# Side-chain swaps in a minibinder for ribosomal protein bL9

A glutamate projects from a helix of the target, placing a negative charge beside a patch of alanine, leucine and isoleucine. The target is large ribosomal subunit protein bL9 from Dichelobacter nodosus, and its designed partner is a 93-residue minibinder.

Target sequence: MEIILLDRVHGLGSLGDKVRVKSGYARNYLIPNGKATEAIPSKIAEFEARRKELEEKQAQRLAASAQRAESLNGKILTVFAKAGDEGKLFGSVGTQQIVAAAEQQGLQLERQEVMMPHGTIRELGEYVVDLKLYGDIEAQVTVRVVVAE

Starting binder: NDDEDEGELTEGQIEELRILERKRQLLAKAALALLLAGEISQRVFMELHKIAQKISVAVNRGRVRRARRLMRKLMEAFEENGLGEDAEEALRQ

A model of the two together, with the target as the first chain:
């Protein structure tokens, strides 16, 4: 199915790109969420009439994402956890705990923006955690897991 | 091992990293302003942003030579996109 992107979609392309995707992906995700429109003549004409507005909106979203990345990048997020004498946690530290730590420091962060490809943290220490924001904007935080009390 | 190859940073190296981080921040702010003003495309913005991000990482890791090389690459990217004067003005802040 051919579609026109109404926003940047990672792995597919940029605003205004005509791409071919599986019909289910287009009909059940991209189109309903306003990420794309069908690449038929009437929709193409409609898109071109709105192009400048869409480009400006996308630039503002990207700018906001970049500004959040600047405020997040290099931050130390402290997470308190219960641990044994050898520094192993009784539980684990995952995205939910990292988001909670960010909120306590007045930082905006969502669970889906926190990348933990190797699973949760199970020991005390410092860990560099990658963040992925809108528009493929990236940042890094240091998660410092310390013993509670 | 890479941290051990750098060893302990000299006062001069620490000061250079501070200067590089300041320059990175000024150039990143300039790229953002240009994007919001509609003077550069999102593709050009992302190109500049990615290099600026790599500089931040290199500075945070104490990688002086890498940060210096990446700063040259960032300046070249501004110049190649016709933004040489914008970069020079930003660095005068």
């Amino acid at each position: 199915m051919e579609i026109i992107l109404l926003d940047r979609v990672h792995g597919l392309g940029s605003l205004g790109d005509k791409v071919r995707v599986k019909s289910g992906y287009a009909r059940n995700y991209l189109i309903p969420n306003g990420k794309a429109t069908e690449a038929i003549p009437s929709k193409i004409a409609e898109f071109e009439a709105r192009r400048k507005e869409l480009e400006e909106k996308q630039a503002q979203r990207l700018a906001a994402s970049a500004q959040r990345a600047e405020s997040l990048n290099g931050k130390i997020l402290t997470v308190f956890a219960k641990a044994g004498d050898e520094g192993k946690l009784f539980g684990s530290v995952g995205t939910q705990q990292i988001v909670a730590a960010a909120e306590q420091q007045g930082l905006q962060l969502e669970r889906q923006e926190v990348m933990m490809p190797h699973g949760t943290i199970r020991e005390l220490g410092e860990y560099v955690v990658d963040l992925k924001l809108y528009g493929d904007i990236e940042a890094q935080v240091t998660v410092r897991v310390v013993v509670a009390e | 091992n890479d941290d051990e190859d750098e060893g302990e940073l000299t006062e001069g190296q620490i000061e250079e990293l501070r200067i590089l981080e300041r320059k990175r921040q000024l150039l990143a702010k300039a790229a953002l302003a240009l994007l919001l003003a509609g003077e550069i495309s999102q593709r050009v913005f992302m190109e500049l942003h990615k290099i600026a991000q790599k500089i931040s990482v290199a500075v945070n890791r104490g990688r002086v030579r890498r940060a210096r090389r990446l700063m040259r690459k960032l300046m070249e990217a501004f110049e190649e996109n016709g933004l040489g004067e914008d970069a020079e003005e930003a660095l005068r802040q």

Every structure and every effect on binding here is a computed prediction, with nothing measured.

At the start, binder Arg24 forms a salt bridge with that glutamate, Glu70. Three leucines on the binder's first helix lie against the same target helix, while its second helix reaches target residues including Gln58, Leu62, Asn73 and Ile137. Each step swaps binder residues in the working design, the best version so far, and is judged against it.

## Step 1: arginine 24 to glutamate, leucine 35 to methionine

Is predicted binding gained or reduced with these two swaps?

Result: Greatly reduced. In the first helix, Arg24 pairs with target Glu70 and Leu35 rests on target Leu62, but the variant has no reliable bound arrangement. Repulsion between glutamates is plausible, though neither swap is isolated.

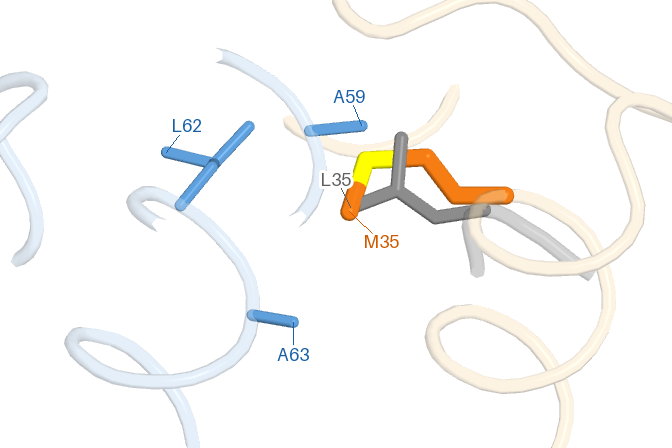
Leucine 35 to methionine, with the old side chain gray, the new one orange, and target Ala59, Leu62 and Ala63 blue. Here and below, any dashes link polar atoms that lie close in one sampled model; the description keeps to bonds found in a majority of the models.

## Step 2: arginine 61 to tyrosine

Is the Tyr61 variant predicted to bind more tightly than the working design?

Result: No, about as tightly. This second-helix position grazes target Gln140 before the swap and target Val128 afterward, suggesting a peripheral role. Arg61 stays.

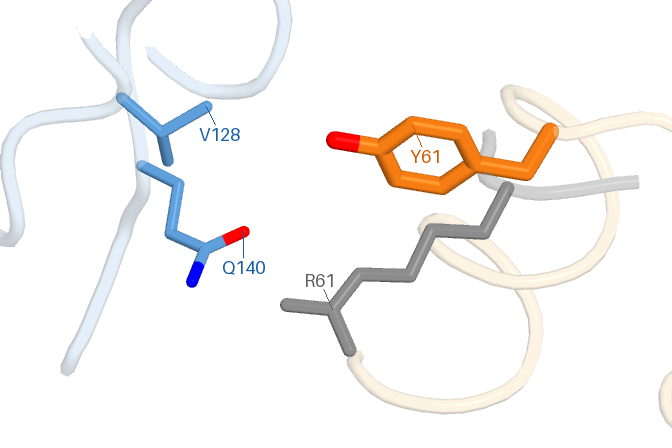
Arginine 61 to tyrosine, near target Val128 and Gln140.

## Step 3: leucine 36 to isoleucine

Does isoleucine at 36 reduce the binder's modelled hold?

Result: Yes, the hold is reduced. First-helix Leu36 touches target Gln60 and Ala63, whereas isoleucine, branching nearer the backbone, keeps only Ala63. A new contact between binder Gln53 and target Glu138 apparently cannot compensate.

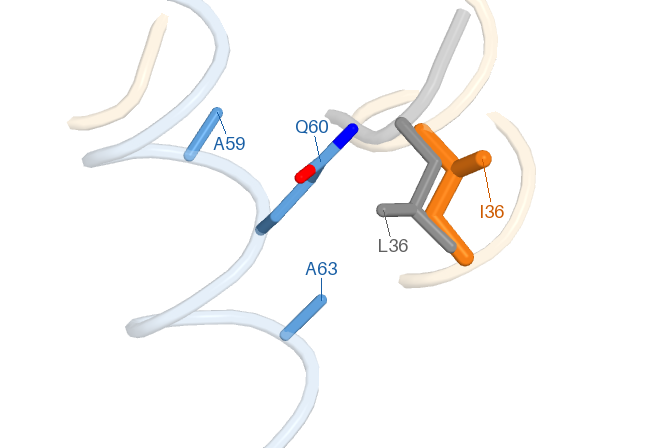
Leucine 36 to isoleucine, with target Ala59, Gln60 and Ala63.

## Step 4: arginine 24 to glutamate, methionine 46 to phenylalanine

Is computed binding gained or reduced with this pair?

Result: Sharply reduced. Second-helix Met46 spans target Leu62 and Ile137, but the variant cannot be placed with confidence. Glu24, which cannot replace arginine's salt bridge, is a suspect shared with step 1, although phenylalanine may contribute.

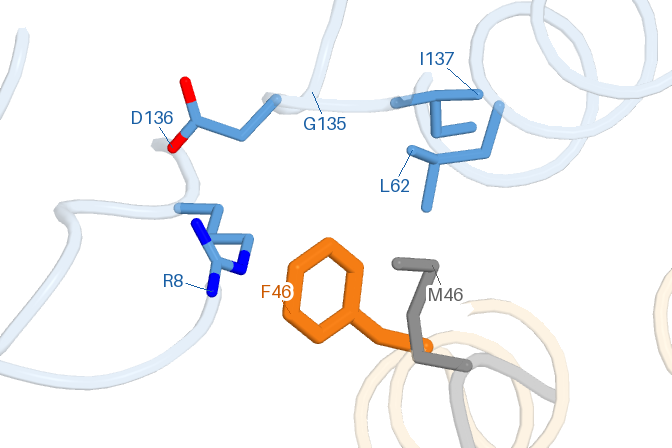
Methionine 46 to phenylalanine, with target residues including Leu62, Asp136 and Ile137.

## Step 5: leucine 32 to phenylalanine

Is the Phe32 variant expected to bind more tightly?

Result: No, far less tightly. Leu32, in the first helix, fits against target Ala63 and Gln67. Phenylalanine yields no dependable complex, perhaps because its ring is too bulky to fit between the helices.

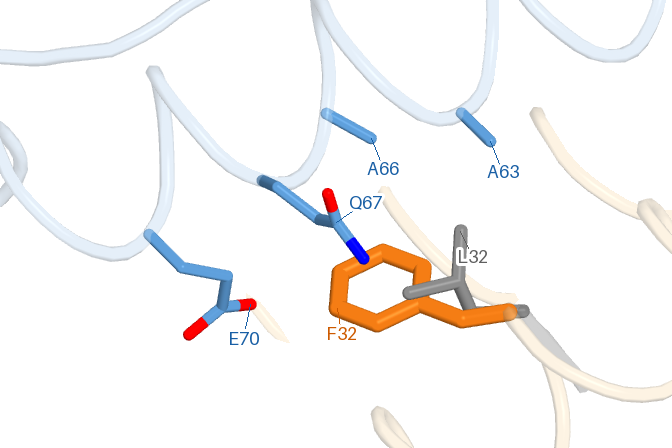
Leucine 32 to phenylalanine, facing target Ala63, Ala66, Gln67 and Glu70.

## Step 6: alanine 28 to aspartate, leucine 32 to phenylalanine

Do these swaps loosen the predicted hold?

Result: Yes, severely, leaving the binder's placement uncertain. First-helix Ala28 skims target Glu70, so aspartate could bring like charges together. However, Phe32 alone already causes a large loss, so the aspartate's effect is unknown.

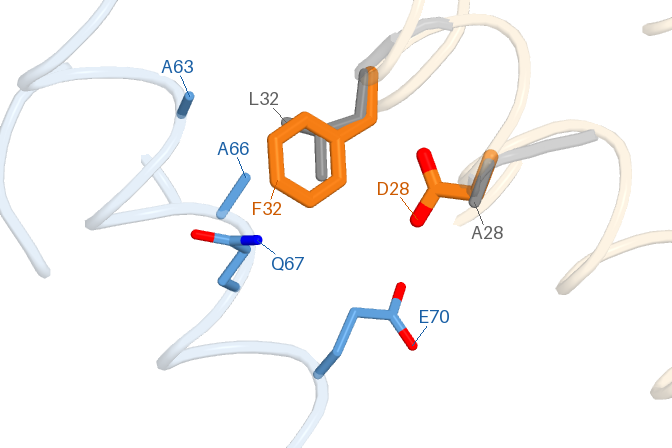
Alanine 28 to aspartate and leucine 32 to phenylalanine, overlaid on the earlier pose with target Ala63, Ala66, Gln67 and Glu70.

## Step 7: leucine 35 to isoleucine

Is modelled binding gained or reduced with isoleucine at 35?

Result: Neither; it is essentially unchanged. Contact shifts from target Leu62 to target Ala59, apparently trading one nonpolar partner for another. The working design keeps leucine.

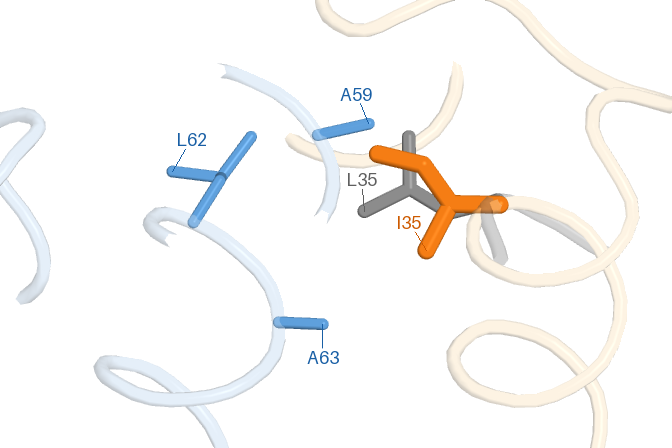
Leucine 35 to isoleucine, beside target Ala59, Leu62 and Ala63.

## Step 8: glutamine 42 to phenylalanine

Is the Phe42 variant predicted to bind more tightly?

Result: No, much less tightly. Second-helix Gln42 hydrogen-bonds to target Gln58 and lies against both it and Leu62. Phenylalanine is bulkier and cannot make that bond, which may explain why no convincing complex emerges.

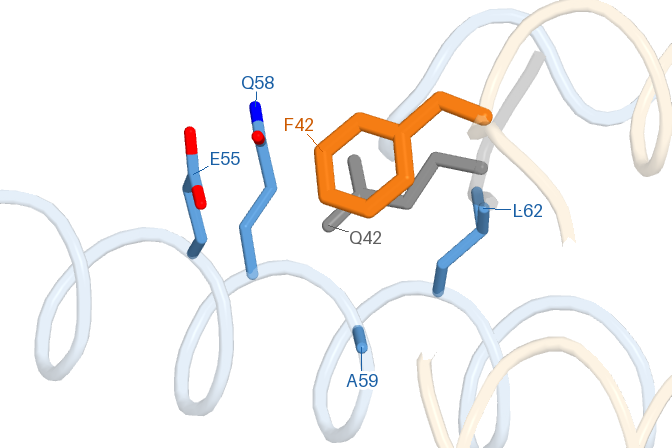
Glutamine 42 to phenylalanine, with target Glu55, Gln58, Ala59 and Leu62.

## Step 9: leucine 35 to valine

Does valine at 35 weaken the computed hold?

Result: Yes, it weakens. Leucine reaches target Leu62, while valine only brushes target Ala59. Since the similarly branched isoleucine is tolerated, valine is probably just too short.

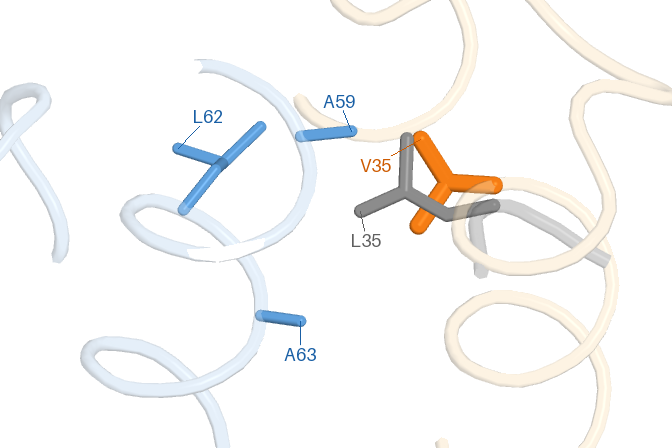
Leucine 35 to valine, near target Ala59, Leu62 and Ala63.

## Step 10: leucine 35 to glutamate, histidine 49 to glutamine

Is predicted binding gained or reduced with these swaps together?

Result: Heavily reduced, with no trustworthy placement. Leu35 normally meets target Leu62, and second-helix His49 meets target Ile137. A charge and an amide may suit those nonpolar partners poorly, but their effects cannot be separated.

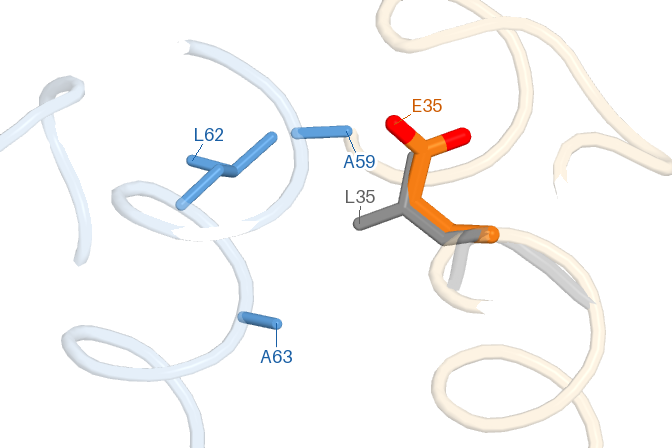
Leucine 35 to glutamate, overlaid on the earlier pose with target Ala59, Leu62 and Ala63.

## Step 11: leucine 35 to histidine, valine 57 to threonine

Is this double variant expected to bind more tightly?

Result: No, far less tightly, and its position is unresolved. Second-helix Val57 hardly reaches target Gln140, so a polar histidine facing target Leu62 seems the likelier cause, though that is unproven.

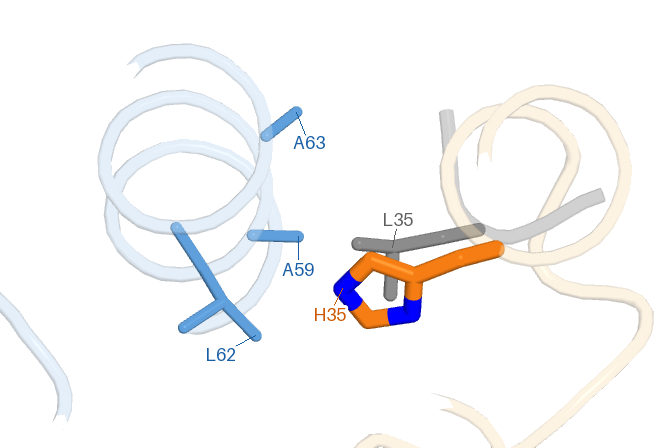
Leucine 35 to histidine, with target Ala59, Leu62 and Ala63.

## Step 12: leucine 35 to aspartate

Does aspartate at 35 reduce the modelled hold?

Result: Yes, drastically. This swap alone removes the leucine lying on target Leu62 and leaves no credible complex. Burying a short, charged side chain against nonpolar surface probably costs too much.

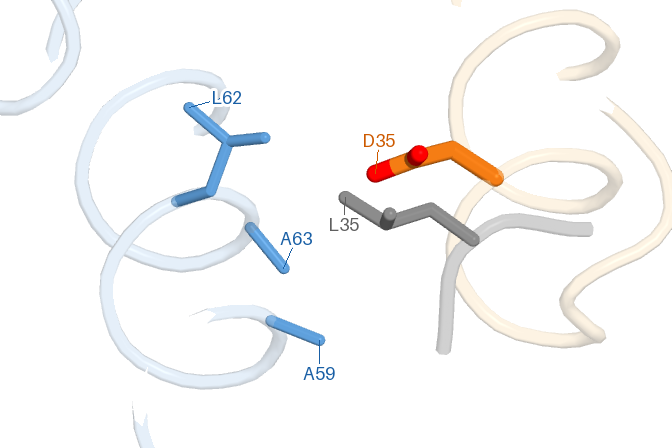
Leucine 35 to aspartate, facing target Ala59, Leu62 and Ala63.

## Step 13: histidine 49 to phenylalanine, valine 57 to arginine

Is computed binding gained or reduced with this pair?

Result: Gained. His49 rests on target Ile137, while the more hydrophobic Phe49 also covers target Ala66 and Glu70. Position 57 only grazes target Gln140 either way. The contacts point toward phenylalanine, but neither swap is tested alone. Both enter the working design.

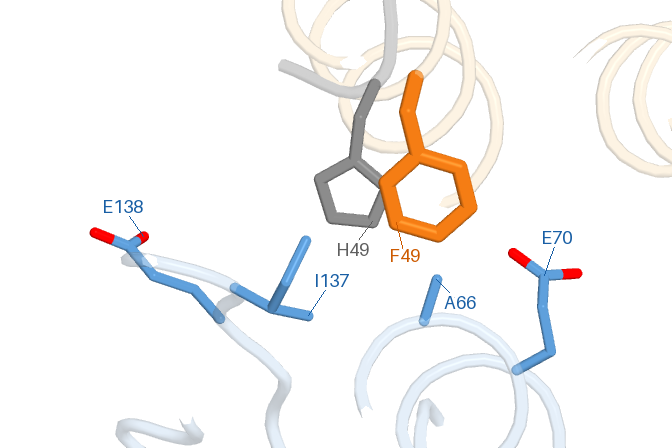
Histidine 49 to phenylalanine, among target Ala66, Glu70, Ile137 and Glu138.

## Step 14: leucine 32 to isoleucine

Is the Ile32 variant predicted to bind more tightly than the working design?

Result: Yes, more tightly. The side chain keeps target Gln67 and exchanges target Ala63 for Ala66. Isoleucine changes shape without adding phenylalanine's bulk, which may suit a narrow space. It is carried forward.

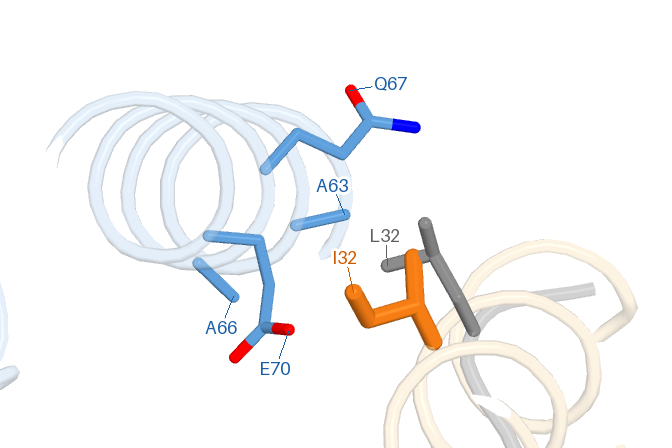
Leucine 32 to isoleucine, with target Ala63, Ala66, Gln67 and Glu70.

## Step 15: serine 56 to threonine

Does threonine at 56 loosen the expected hold?

Result: No, the hold is about the same. Second-helix Ser56 hydrogen-bonds to target Asn73, while threonine makes no lasting target contact, so that bond seems to add little. Serine stays.

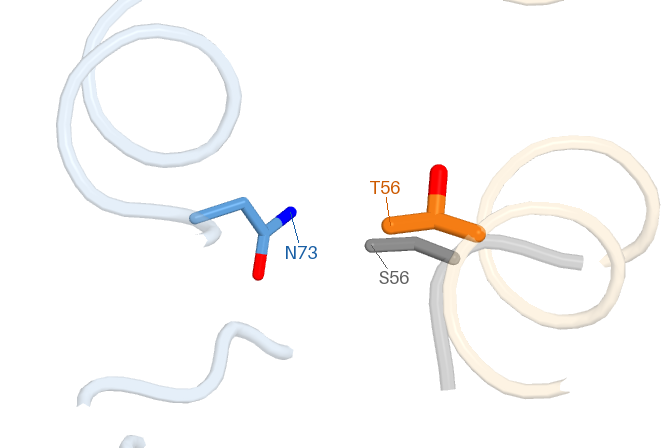
Serine 56 to threonine, beside target Asn73.

## Step 16: arginine 24 to serine

Is predicted binding gained or reduced with serine at 24?

Result: Reduced. The salt bridge to target Glu70 disappears, and serine finds no stable partner. Binder Met46 also loses target Leu62, and binder Arg57 loses contacts it has in the current working design: a salt bridge to target Glu138 and packing against Gln140. Arg24 may therefore help seat the whole binder, and it stays.

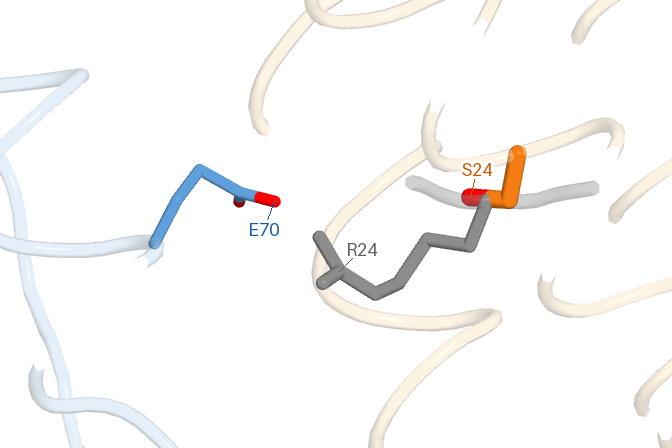
Arginine 24 to serine, near target Glu70.

## Step 17: isoleucine 32 to phenylalanine, glutamine 53 to serine

Is this double variant modelled to bind more tightly?

Result: No, far less tightly, with no reliable docking. Ile32 sits against target Ala66 and Gln67, and second-helix Gln53 hydrogen-bonds to target Glu70 and Asn73. Crowding by Phe32 would agree with step 5, though serine may also be too short for those bonds.

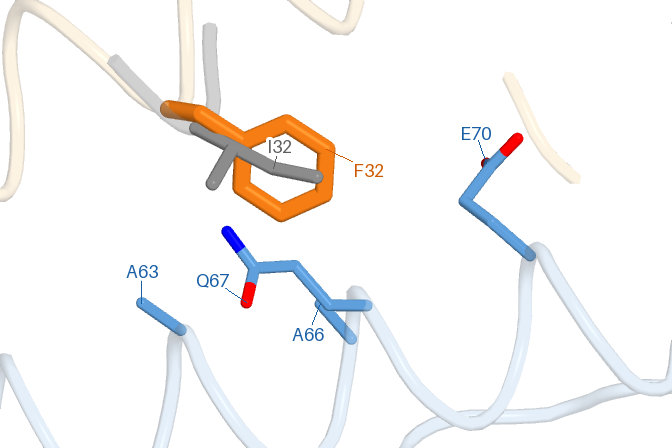
Isoleucine 32 to phenylalanine, with target Ala63, Ala66, Gln67 and Glu70.

## Step 18: asparagine 60 to leucine

Does leucine at 60 reduce the predicted hold?

Result: No, the hold becomes firmer. Second-helix Asn60 only skims target Gly74, whereas leucine settles against both Gly74 and Gln140. Binder Phe49 also gains target Ala69. Glycine has no side chain, so leucine plausibly covers the surface it leaves open. The swap is kept.

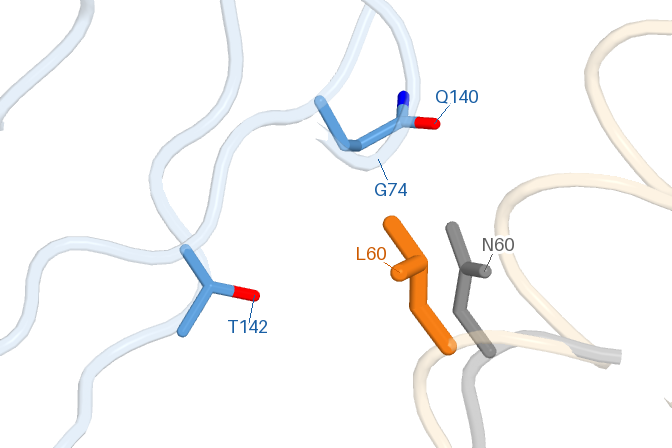
Asparagine 60 to leucine, with target Gly74, Gln140 and Thr142.

## What this target wants from a binder

The best design in the series combines leucine 32 to isoleucine, histidine 49 to phenylalanine, valine 57 to arginine and asparagine 60 to leucine. Its predicted binding is far better than the starting binder's, and its interface is modelled with confidence.

Final binder: NDDEDEGELTEGQIEELRILERKRQLLAKAAIALLLAGEISQRVFMELFKIAQKISRAVLRGRVRRARRLMRKLMEAFEENGLGEDAEEALRQ

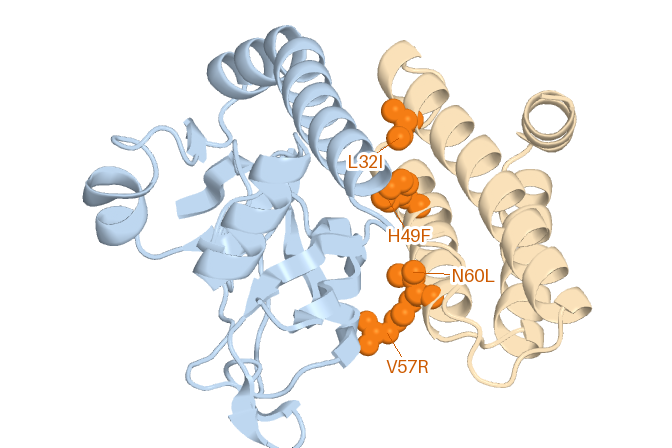
The final complex, with the target pale blue, the binder pale orange and side chains that differ from the start as orange spheres.

The predictions favor a closely fitted nonpolar core. On the binder's first helix, that means isoleucine at 32 against target Ala66 and Gln67, leucine or isoleucine at 35 near target Ala59 and Leu62, and leucine at 36 against target Gln60 and Ala63. On the second helix, Phe45, Met46 and Phe49 together cover target Leu62, Ala66, Ala69 and Ile137, while Leu60 extends the packing to target Gly74 and Gln140.

Around that core, they favor matched polar partners: binder Arg24 for target Glu70, and binder Gln42 for target Gln58 and the Glu55 backbone. In the final model, binder Gln53 also hydrogen-bonds to target Asn73 and the Glu138 backbone, and binder Arg57 pairs with target Asp130, though no step isolates either contribution.

The predictions argue against phenylalanine at 32 or 42, a short or acidic side chain at 35, isoleucine at 36, and removing the positive charge at 24. Binder positions 56 and 61 appear more forgiving, on the evidence of one swap each.